Client: Which surface of the target does this nanobody cover? The target is a putative oxidoreductase from the Terrabacteria group.

Target: MKYALITGASGGLAHNIITAIKDDFFLILTDINPAISDKYNDLPNKLIVVSDLTDKDSINNLFDKILKITDKLDLVIHFAGILEIGSVMEVKVEALETLMQVNLFAVYFINQKAFPLLKKAKGRIIHLSSEYGTLLALPFHSFYTIAKRSIEAYNDSLRREITKFWHQGY

Starting binder: QVQLQESGGGLVQAGGSLRLSCAASAAGAKILIMGWYRQAPGKERAAAAAADSGGGGGAADSVKGRFTISRDNAKNTVYLQMNSLKPEDTAVYYCAALILRGIIDTYWGQGTQVTVSS

Modelled complex:
């Protein structure tokens, strides 16, 4: 049995990918939205965990539940990437912290927690955005590069928004 | 073995149109996402458009309204209709696919040159 962890599982793009692979993997589906339980109740091989990915204890609980059913992960898919909400300079600090927690730090912590399980299966990590802007299925040891590239992409976006802000006279 | 075959590139005047196609050879595989990614001289490769097998995806914001992606799941083929082409669309366009075949991995075509002249 192959095991796949899917974060951000409540979205429409996640639905399309879940539907495509539901017969190939035992699907561990997580999202903060509890509606995923009803949405995917009919899947044959699943574990559904409602998780707040801004909360490290919630992430730990997710992995405690995963370890009860498998000691390996063949695939991790992250359906997260919401740093395109308006001007970065106009976002309140608390909202920015939440965006960073969901898009960067939670992804890092989940990949770090998943690493021993991915190593055992020689699994892959995939980060999918709303437009499929990045299409990389990376070996398990590449998660450090993904986290670094995510931070670099955020910094590049911030630099562009600051330049735009100064041109507009803010 | 997985192979992506691109076609349809070439030279076109600004305001013109091109249609790219990419056929995937992947017997016994599920092709989850197919798309087009372009690299202009001196720039990094960036998404132009991508589609999953369930109708999700679309064109990147930079080309939305001008580029349309369509996918024939039965033929494992994706098409990129490029309209109202501009000189800044000049790039090598690569087909890419996320494919499940035992393991899941990303595969790339050889690239096809699109050149838009003034």
């Amino acid at each position: 049995m192959k095991y796949a962890l899917i974060t951000g599982a409540s979205g429409g793009l996640a639905h399309n990918i879940i539907t495509a692979i539901k017969d190939d993997f035992f699907l561990i589906l997580t999202d903060i939205n509890p509606a995923i339980s009803d949405k995917y109740n009919d899947l044959p091989n699943k574990l559904i965990v409602v998780s707040d990915l801004t909360d490290k204890d919630s992430i730990n609980n997710l992995f405690d539940k995963i370890l009860k059913i498998t000691d390996k992960l063949d695939l991790v898919i992250h359906f997260a990437g919401i740093l395109e909400i308006g001007s970065v300079m106009e976002v309140k600090v608390e909202a920015l912290e939440t965006l960073m927690q969901v898009n960067l730090f939670a992804v890092y912590f989940i990949n770090q927690k998943a690493f021993p399980l991915l190593k055992k299966a020689k699994g892959r990590i995939i980060h999918l955005s709303s437009e499929y802007g990045t299409l990389l299925a990376l070996p398990f040891h590449s998660f450090y590069t993904i986290a670094k590239r995510s931070i670099e992409a955020y910094n590049d976006s911030l630099r562009r928004e600051i330049t735009k802000f100064w041109h507009q006279g803010y | 073995q997985v192979q992506l075959q691109e076609s349809g590139g070439g030279l076109v005047q600004a305001g013109g149109s091109l249609r790219l196609s990419c056929a995937a050879s992947a017997a016994g595989a599920k092709i989850l996402i197919m798309g087009w990614y372009r690299q202009a001289p001196g720039k990094e490769r960036a998404a132009a458009a991508a589609a999953d097998s369930g109708g999700g995806g679309g064109a990147a914001d930079s080309v939305k309204g001008r580029f349309t992606i369509s996918r024939d799941n039965a033929k494992n083929t994706v098409y990129l209709q490029m309209n109202s082409l501009k000189p800044e669309d000049t790039a090598v366009y690569y087909c890419a696919a996320l494919i499940l075949r035992g393991i899941i991995d990303t595969y790339w075509g050889q690239g096809t040159q699109v050149t838009v002249s003034s």

Consultant: A largely hydrophobic patch, including target helix residues I17, I21 and Y132 and strand residues L75, I126 and L128, with charges at K2, D24 and R124. All structures and binding outcomes here are computed, not measured. Numbering is sequential along each chain, without an antibody scheme, and each candidate is compared with the parent, the best design so far.

Client: Does I33L help or hurt?

Consultant: It hurts, by prediction. In CDR1, isoleucine packs against target I17, L128, Y132 and L135. Leucine keeps only L128 and L135, and binder Y37 and I104 lose hydrogen bonds. Side-chain shape seems to matter in this pose.

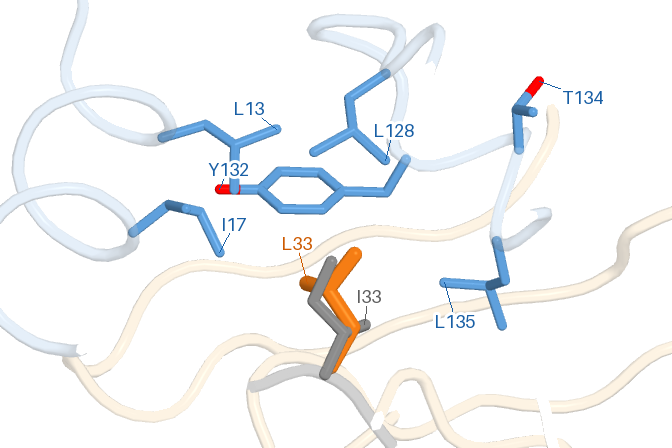
I33L near target I17, L128, Y132 and L135, with the old side chain gray, the new orange and target residues blue. In every panel, a dashed line is a polar contact in that particular model; the description keeps to bonds found in a majority of the models.

Client: So if I introduce I33Y, does binding go down?

Consultant: Yes, predicted binding drops sharply. Tyrosine trades all of isoleucine's contacts for target L13, and framework Y37 loses hold of target Y132 and L135. The ring is probably too bulky here.

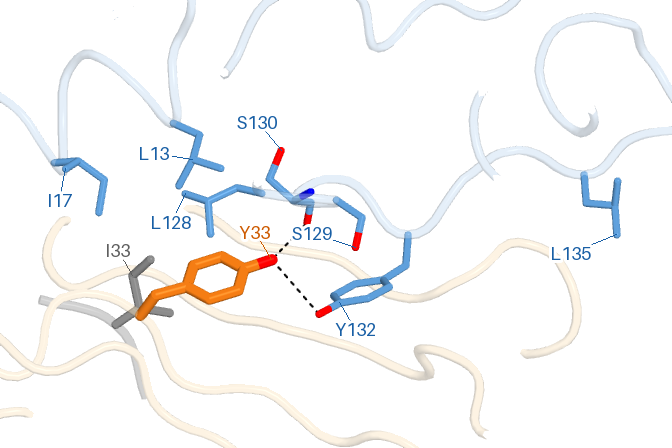
I33Y with target L13, I17, L128 and Y132.

Client: Does G54L bind more tightly than the parent?

Consultant: Yes, it is predicted to. This CDR2 glycine only grazes target N16, whereas leucine rests against N16 and T19. Covering more helix apparently outweighs a hydrogen bond lost from binder T106. This becomes the parent.

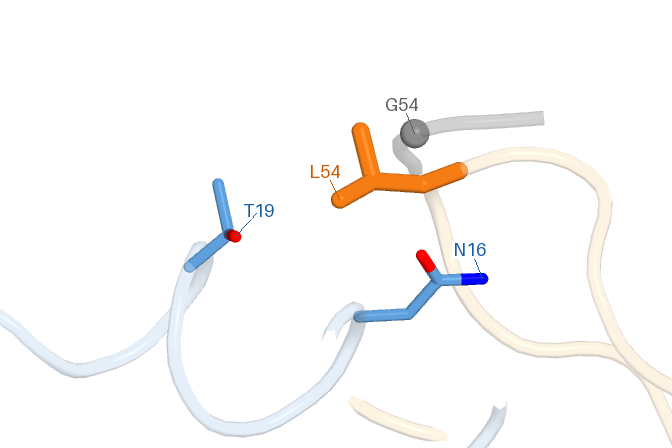
G54L with target N16 and T19.

Client: Does binding get worse or better with K30T + G55V + G58D + L100Y?

Consultant: Much worse, most likely, with no reliable pose predicted. The candidate removes CDR1 K30's salt bridge to target D24 and alters CDR3 L100, which lies against target D24 and F25. Two CDR2 glycines change too, so the blame cannot be assigned.

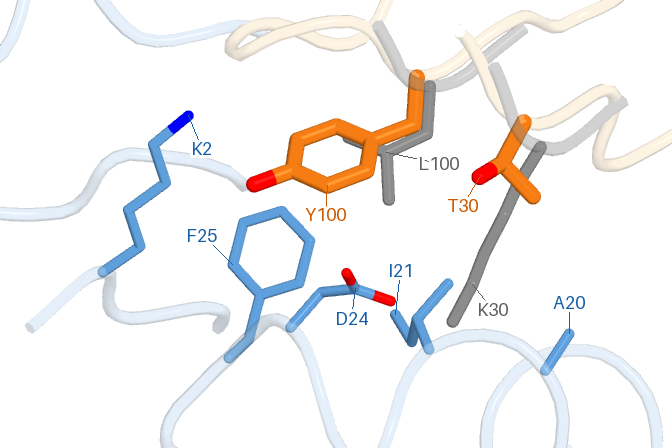
L100Y and K30T overlaid on the parent's pose, near target A20, D24 and F25.

Client: After S53H + G57F + I103T + D105T, how well does it bind?

Consultant: Probably far less well, and the modelled placement is uncertain. In the parent, these CDR2 and CDR3 residues only brush target A20, Y132, K2 and R124, so their contacts don't explain the drop.

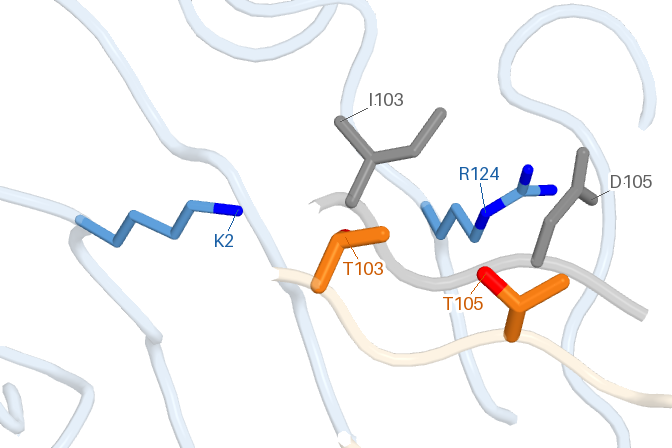
I103T and D105T with target K2 and R124.

Client: Does G58Y help or hurt?

Consultant: It is predicted to hurt. The CDR2 glycine hardly reaches target E131, while tyrosine packs against E131 and G133. That added contact leaves the loss unexplained.

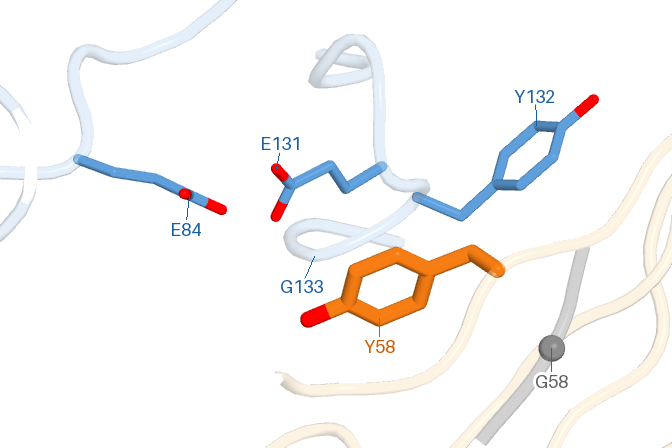
G58Y with target E131, Y132 and G133.

Client: If I introduce A50G + G58R + G102Q + I104D, does binding go down?

Consultant: Yes, steeply in the prediction, with no dependable pose. In the parent, A50 meets target Y132, G102's backbone hydrogen-bonds to target K2, and I104 lies against target L75 and R124. Placing a charge beside that leucine may be one of several costs.

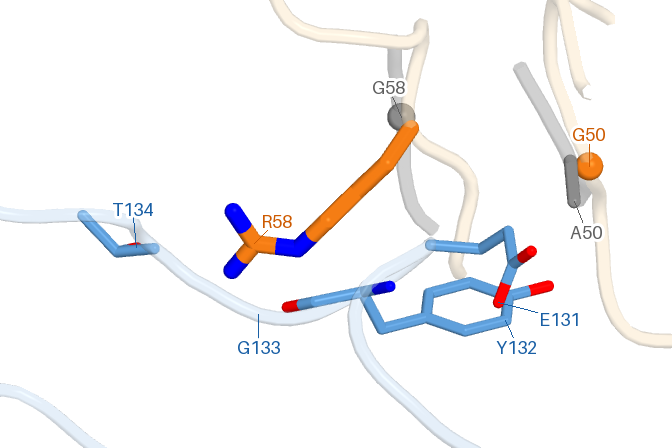
G58R and A50G with target E131, Y132 and G133.

Client: Does I33L + I104V + T106P bind more tightly than the parent?

Consultant: Yes, computed binding is tighter, and the pose shifts. In CDR3, V104 keeps target L75 and exchanges R124 for the hydrophobic F25, while P106 gains a light touch on target I126 and Y170. Binder L33 retains only target L128. Since I33L alone hurts an earlier parent, its effect may depend on context, or its partners may outweigh it. All three carry forward.

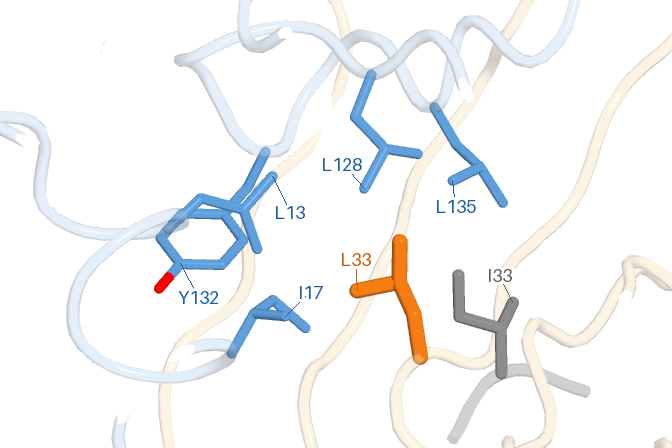
I33L with target I17, L128 and Y132.

Client: Is binding worse or better with K30R + V104T + D105W?

Consultant: Much worse is the expectation, and no clear pose emerges. Tryptophan cannot keep D105's salt bridge to target R124, threonine brings a hydroxyl to where valine meets target F25 and L75, and arginine reshapes the partner of target D24. Any could contribute.

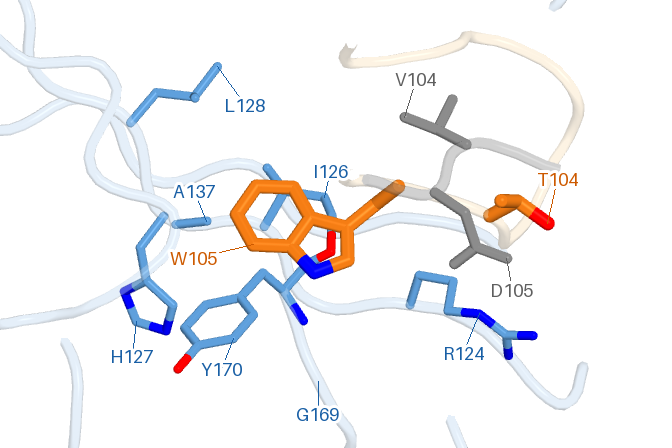
D105W and V104T overlaid on the parent's pose, near target R124 and I126.

Client: After A96W, how well does it bind?

Consultant: Far less well, by prediction. This CDR3 alanine has no stable contact. Tryptophan reaches target L135 and A137, but the binder shifts, perhaps unfavorably, to accommodate it.

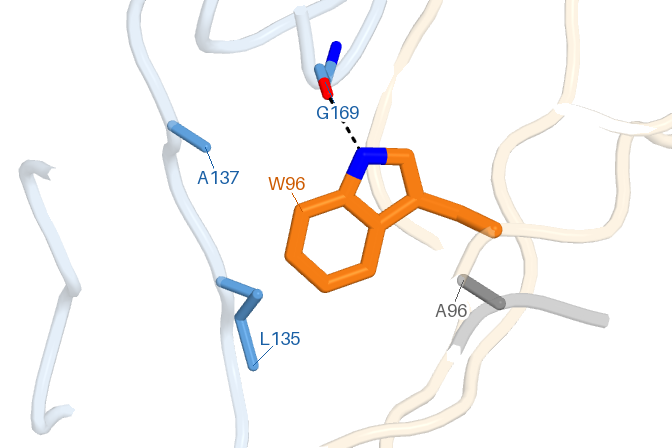
A96W with target L135, A137 and G169.

Client: Does G57I + G58Y + A96W + I103N help or hurt?

Consultant: It helps in the prediction, with another shift of pose. Binder Y58 now packs against target L13 and Y132, a plausible home for an aromatic ring. N103 replaces a glancing contact with a hydrogen bond to the backbone of target D74 and packing against R124. W96 only skims target L128 and Y132, and I57 has no lasting contact. Target Y132 also gains framework A47 as a partner and loses binder D52.

G58Y alone hurts an earlier parent and A96W alone hurts this one, so the benefit seems to depend on the combination. This is the new parent.

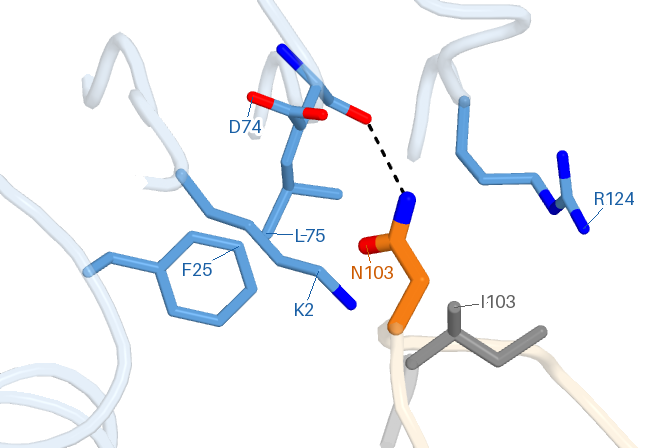
I103N with target K2, D74 and R124.

Client: So if I introduce G56Y + L98M + D105W, does binding go down?

Consultant: Yes, modelled binding falls a long way. Y56 in CDR2 still just grazes target N16, and M98 in CDR3 adds target I17 to I126. But the salt bridges from binder D105 to target R124 and from binder K30 to target D24 both disappear, which probably outweighs the extra packing.

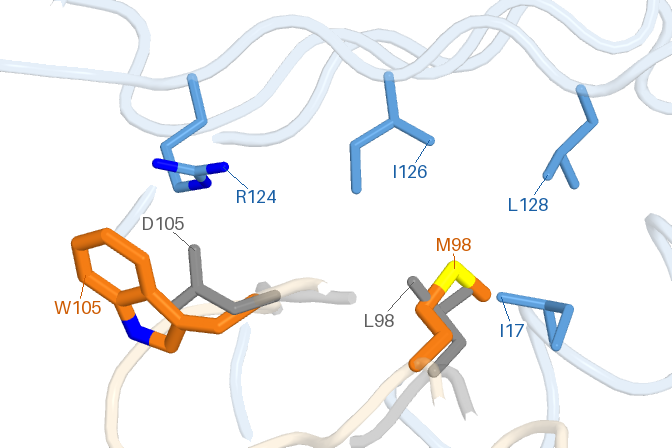
L98M and D105W with target I17, R124 and I126.

Client: Does L33R + L54Y + G102L + D105E bind more tightly than the parent?

Consultant: No, predicted binding is much weaker, without a trustworthy pose. Arginine may bring charge near hydrophobic target L13 and L128. The other substitutions alter the partners of target N16, T19, K2 and R124, so the cause isn't isolated.

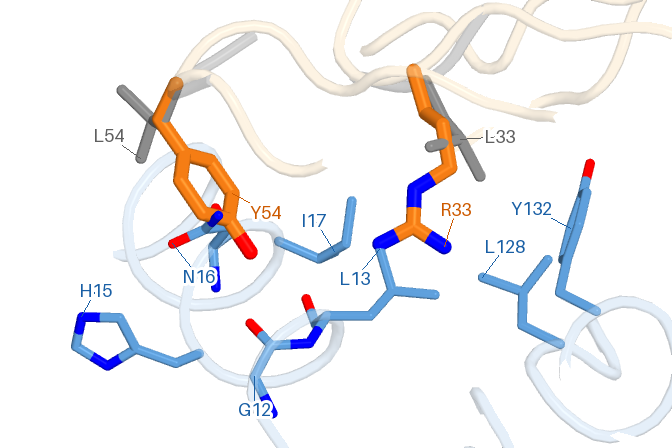
L54Y and L33R overlaid on the parent's pose, near target L13, N16 and L128.

Client: Does binding get worse or better with L54N + V104T + D105S?

Consultant: Much worse, according to the prediction. Binder N54 keeps target N16 but loses T19, T104 leaves target F25 and L75, and S105 gives up the salt bridge to target R124. The pose shifts, and the hydrogen bonds to target K2 and D74 go too. These polar replacements seem to sacrifice both packing and charge pairing.

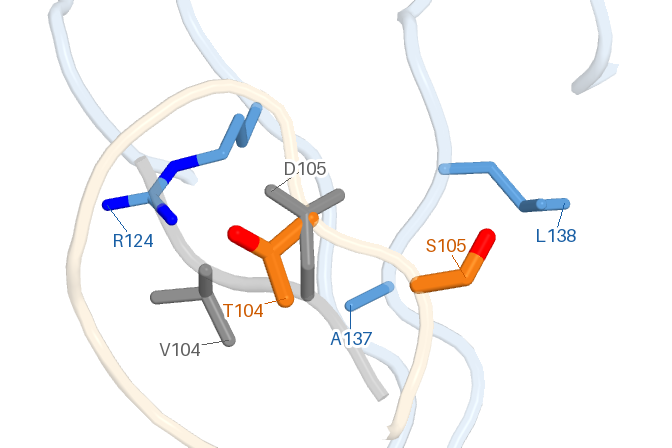
V104T and D105S near target R124, A137 and L138, with the parent overlaid on the new pose.

Client: After A50E + L98K + N103D, how well does it bind?

Consultant: Probably far less well, with no convincing pose computed. Each substitution adds a charge: where A50 meets target Y132, where L98 meets target I126, and where N103 bonds to the backbone of the acidic target D74. Buried charge and repulsion are plausible causes.

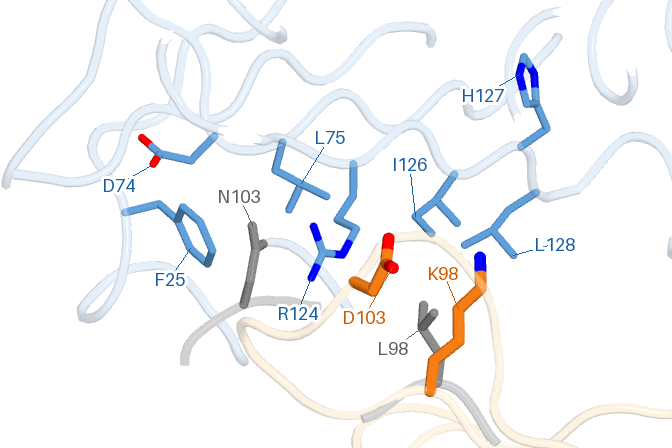
N103D and L98K overlaid on the parent's pose, near target D74, R124 and I126.

Client: Does A29G help or hurt?

Consultant: Neither, as predicted binding stays about the same. This CDR1 position makes no consistent contact with either residue, and the parent keeps its alanine.

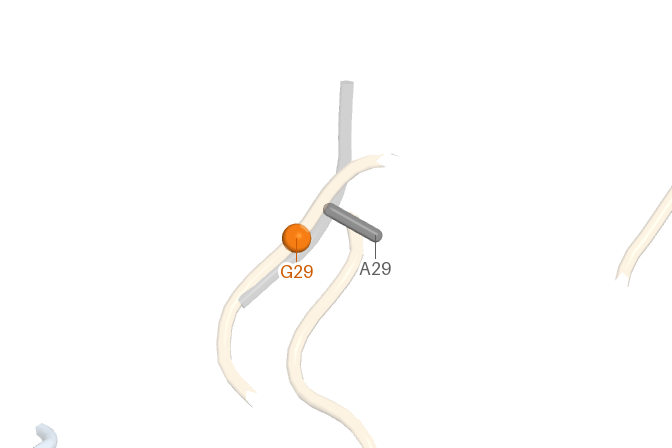
A29G, with no target residue close enough to draw.

Client: If I introduce L32N + L33F + L98N, does binding go down?

Consultant: Yes, it is expected to drop heavily, and the pose is unresolved. Binder L32 covers target I17 and I21, and L98 covers target I126. Asparagine is close to leucine in size but polar, so it probably suits neither spot. The larger F33 may also crowd the interface.

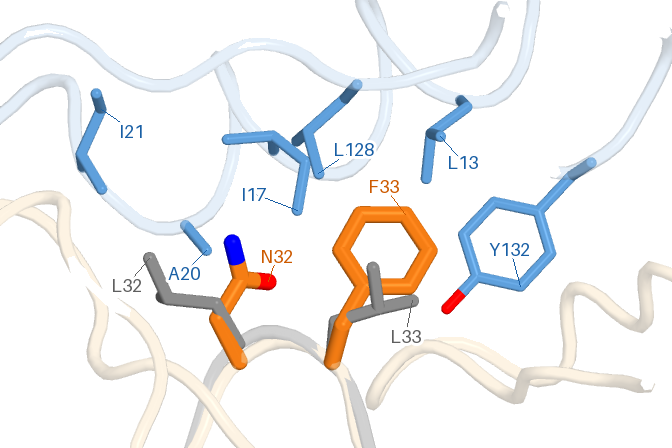
L33F and L32N overlaid on the parent's pose, near target I17, I21 and L128.

Client: Which design comes out best overall?

Consultant: The one carrying I33L + G54L + G57I + G58Y + A96W + I103N + I104V + T106P. It is predicted to bind far better than the start, with a confidently modelled interface.

Final binder: QVQLQESGGGLVQAGGSLRLSCAASAAGAKILLMGWYRQAPGKERAAAAAADSLGGIYAADSVKGRFTISRDNAKNTVYLQMNSLKPEDTAVYYCWALILRGNVDPYWGQGTQVTVSS

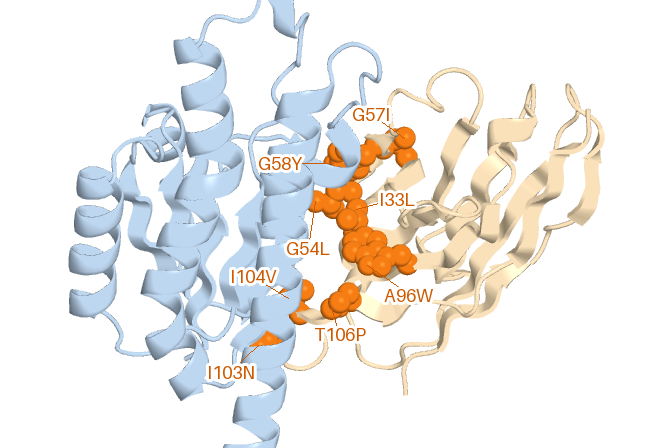
The final complex, with the target pale blue, the binder pale orange and side chains that differ from the start as orange spheres.

Client: What does this target want from a binder?

Consultant: The predictions favor aliphatic side chains on its hydrophobic patch: binder L32 on target I17 and I21, L98 on I126, L100 on F25, and V104 on F25 and L75. Binder L54, against target N16 and T19, is the only gain traced to a single substitution. Around target Y132, they favor small A47 and A50, joined by aromatic Y58 when its companion substitutions are present.

They also favor keeping the polar links: binder K30 and D105 paired with the opposite charges of target D24 and R124, and binder G102 and N103 hydrogen-bonded to target K2 and D74. They disfavor tyrosine at binder position 33 and lone aromatic additions at 58 or 96. Candidates that break the salt bridges or put polar or charged groups at the hydrophobic contacts also fare poorly, though that evidence comes from combined substitutions.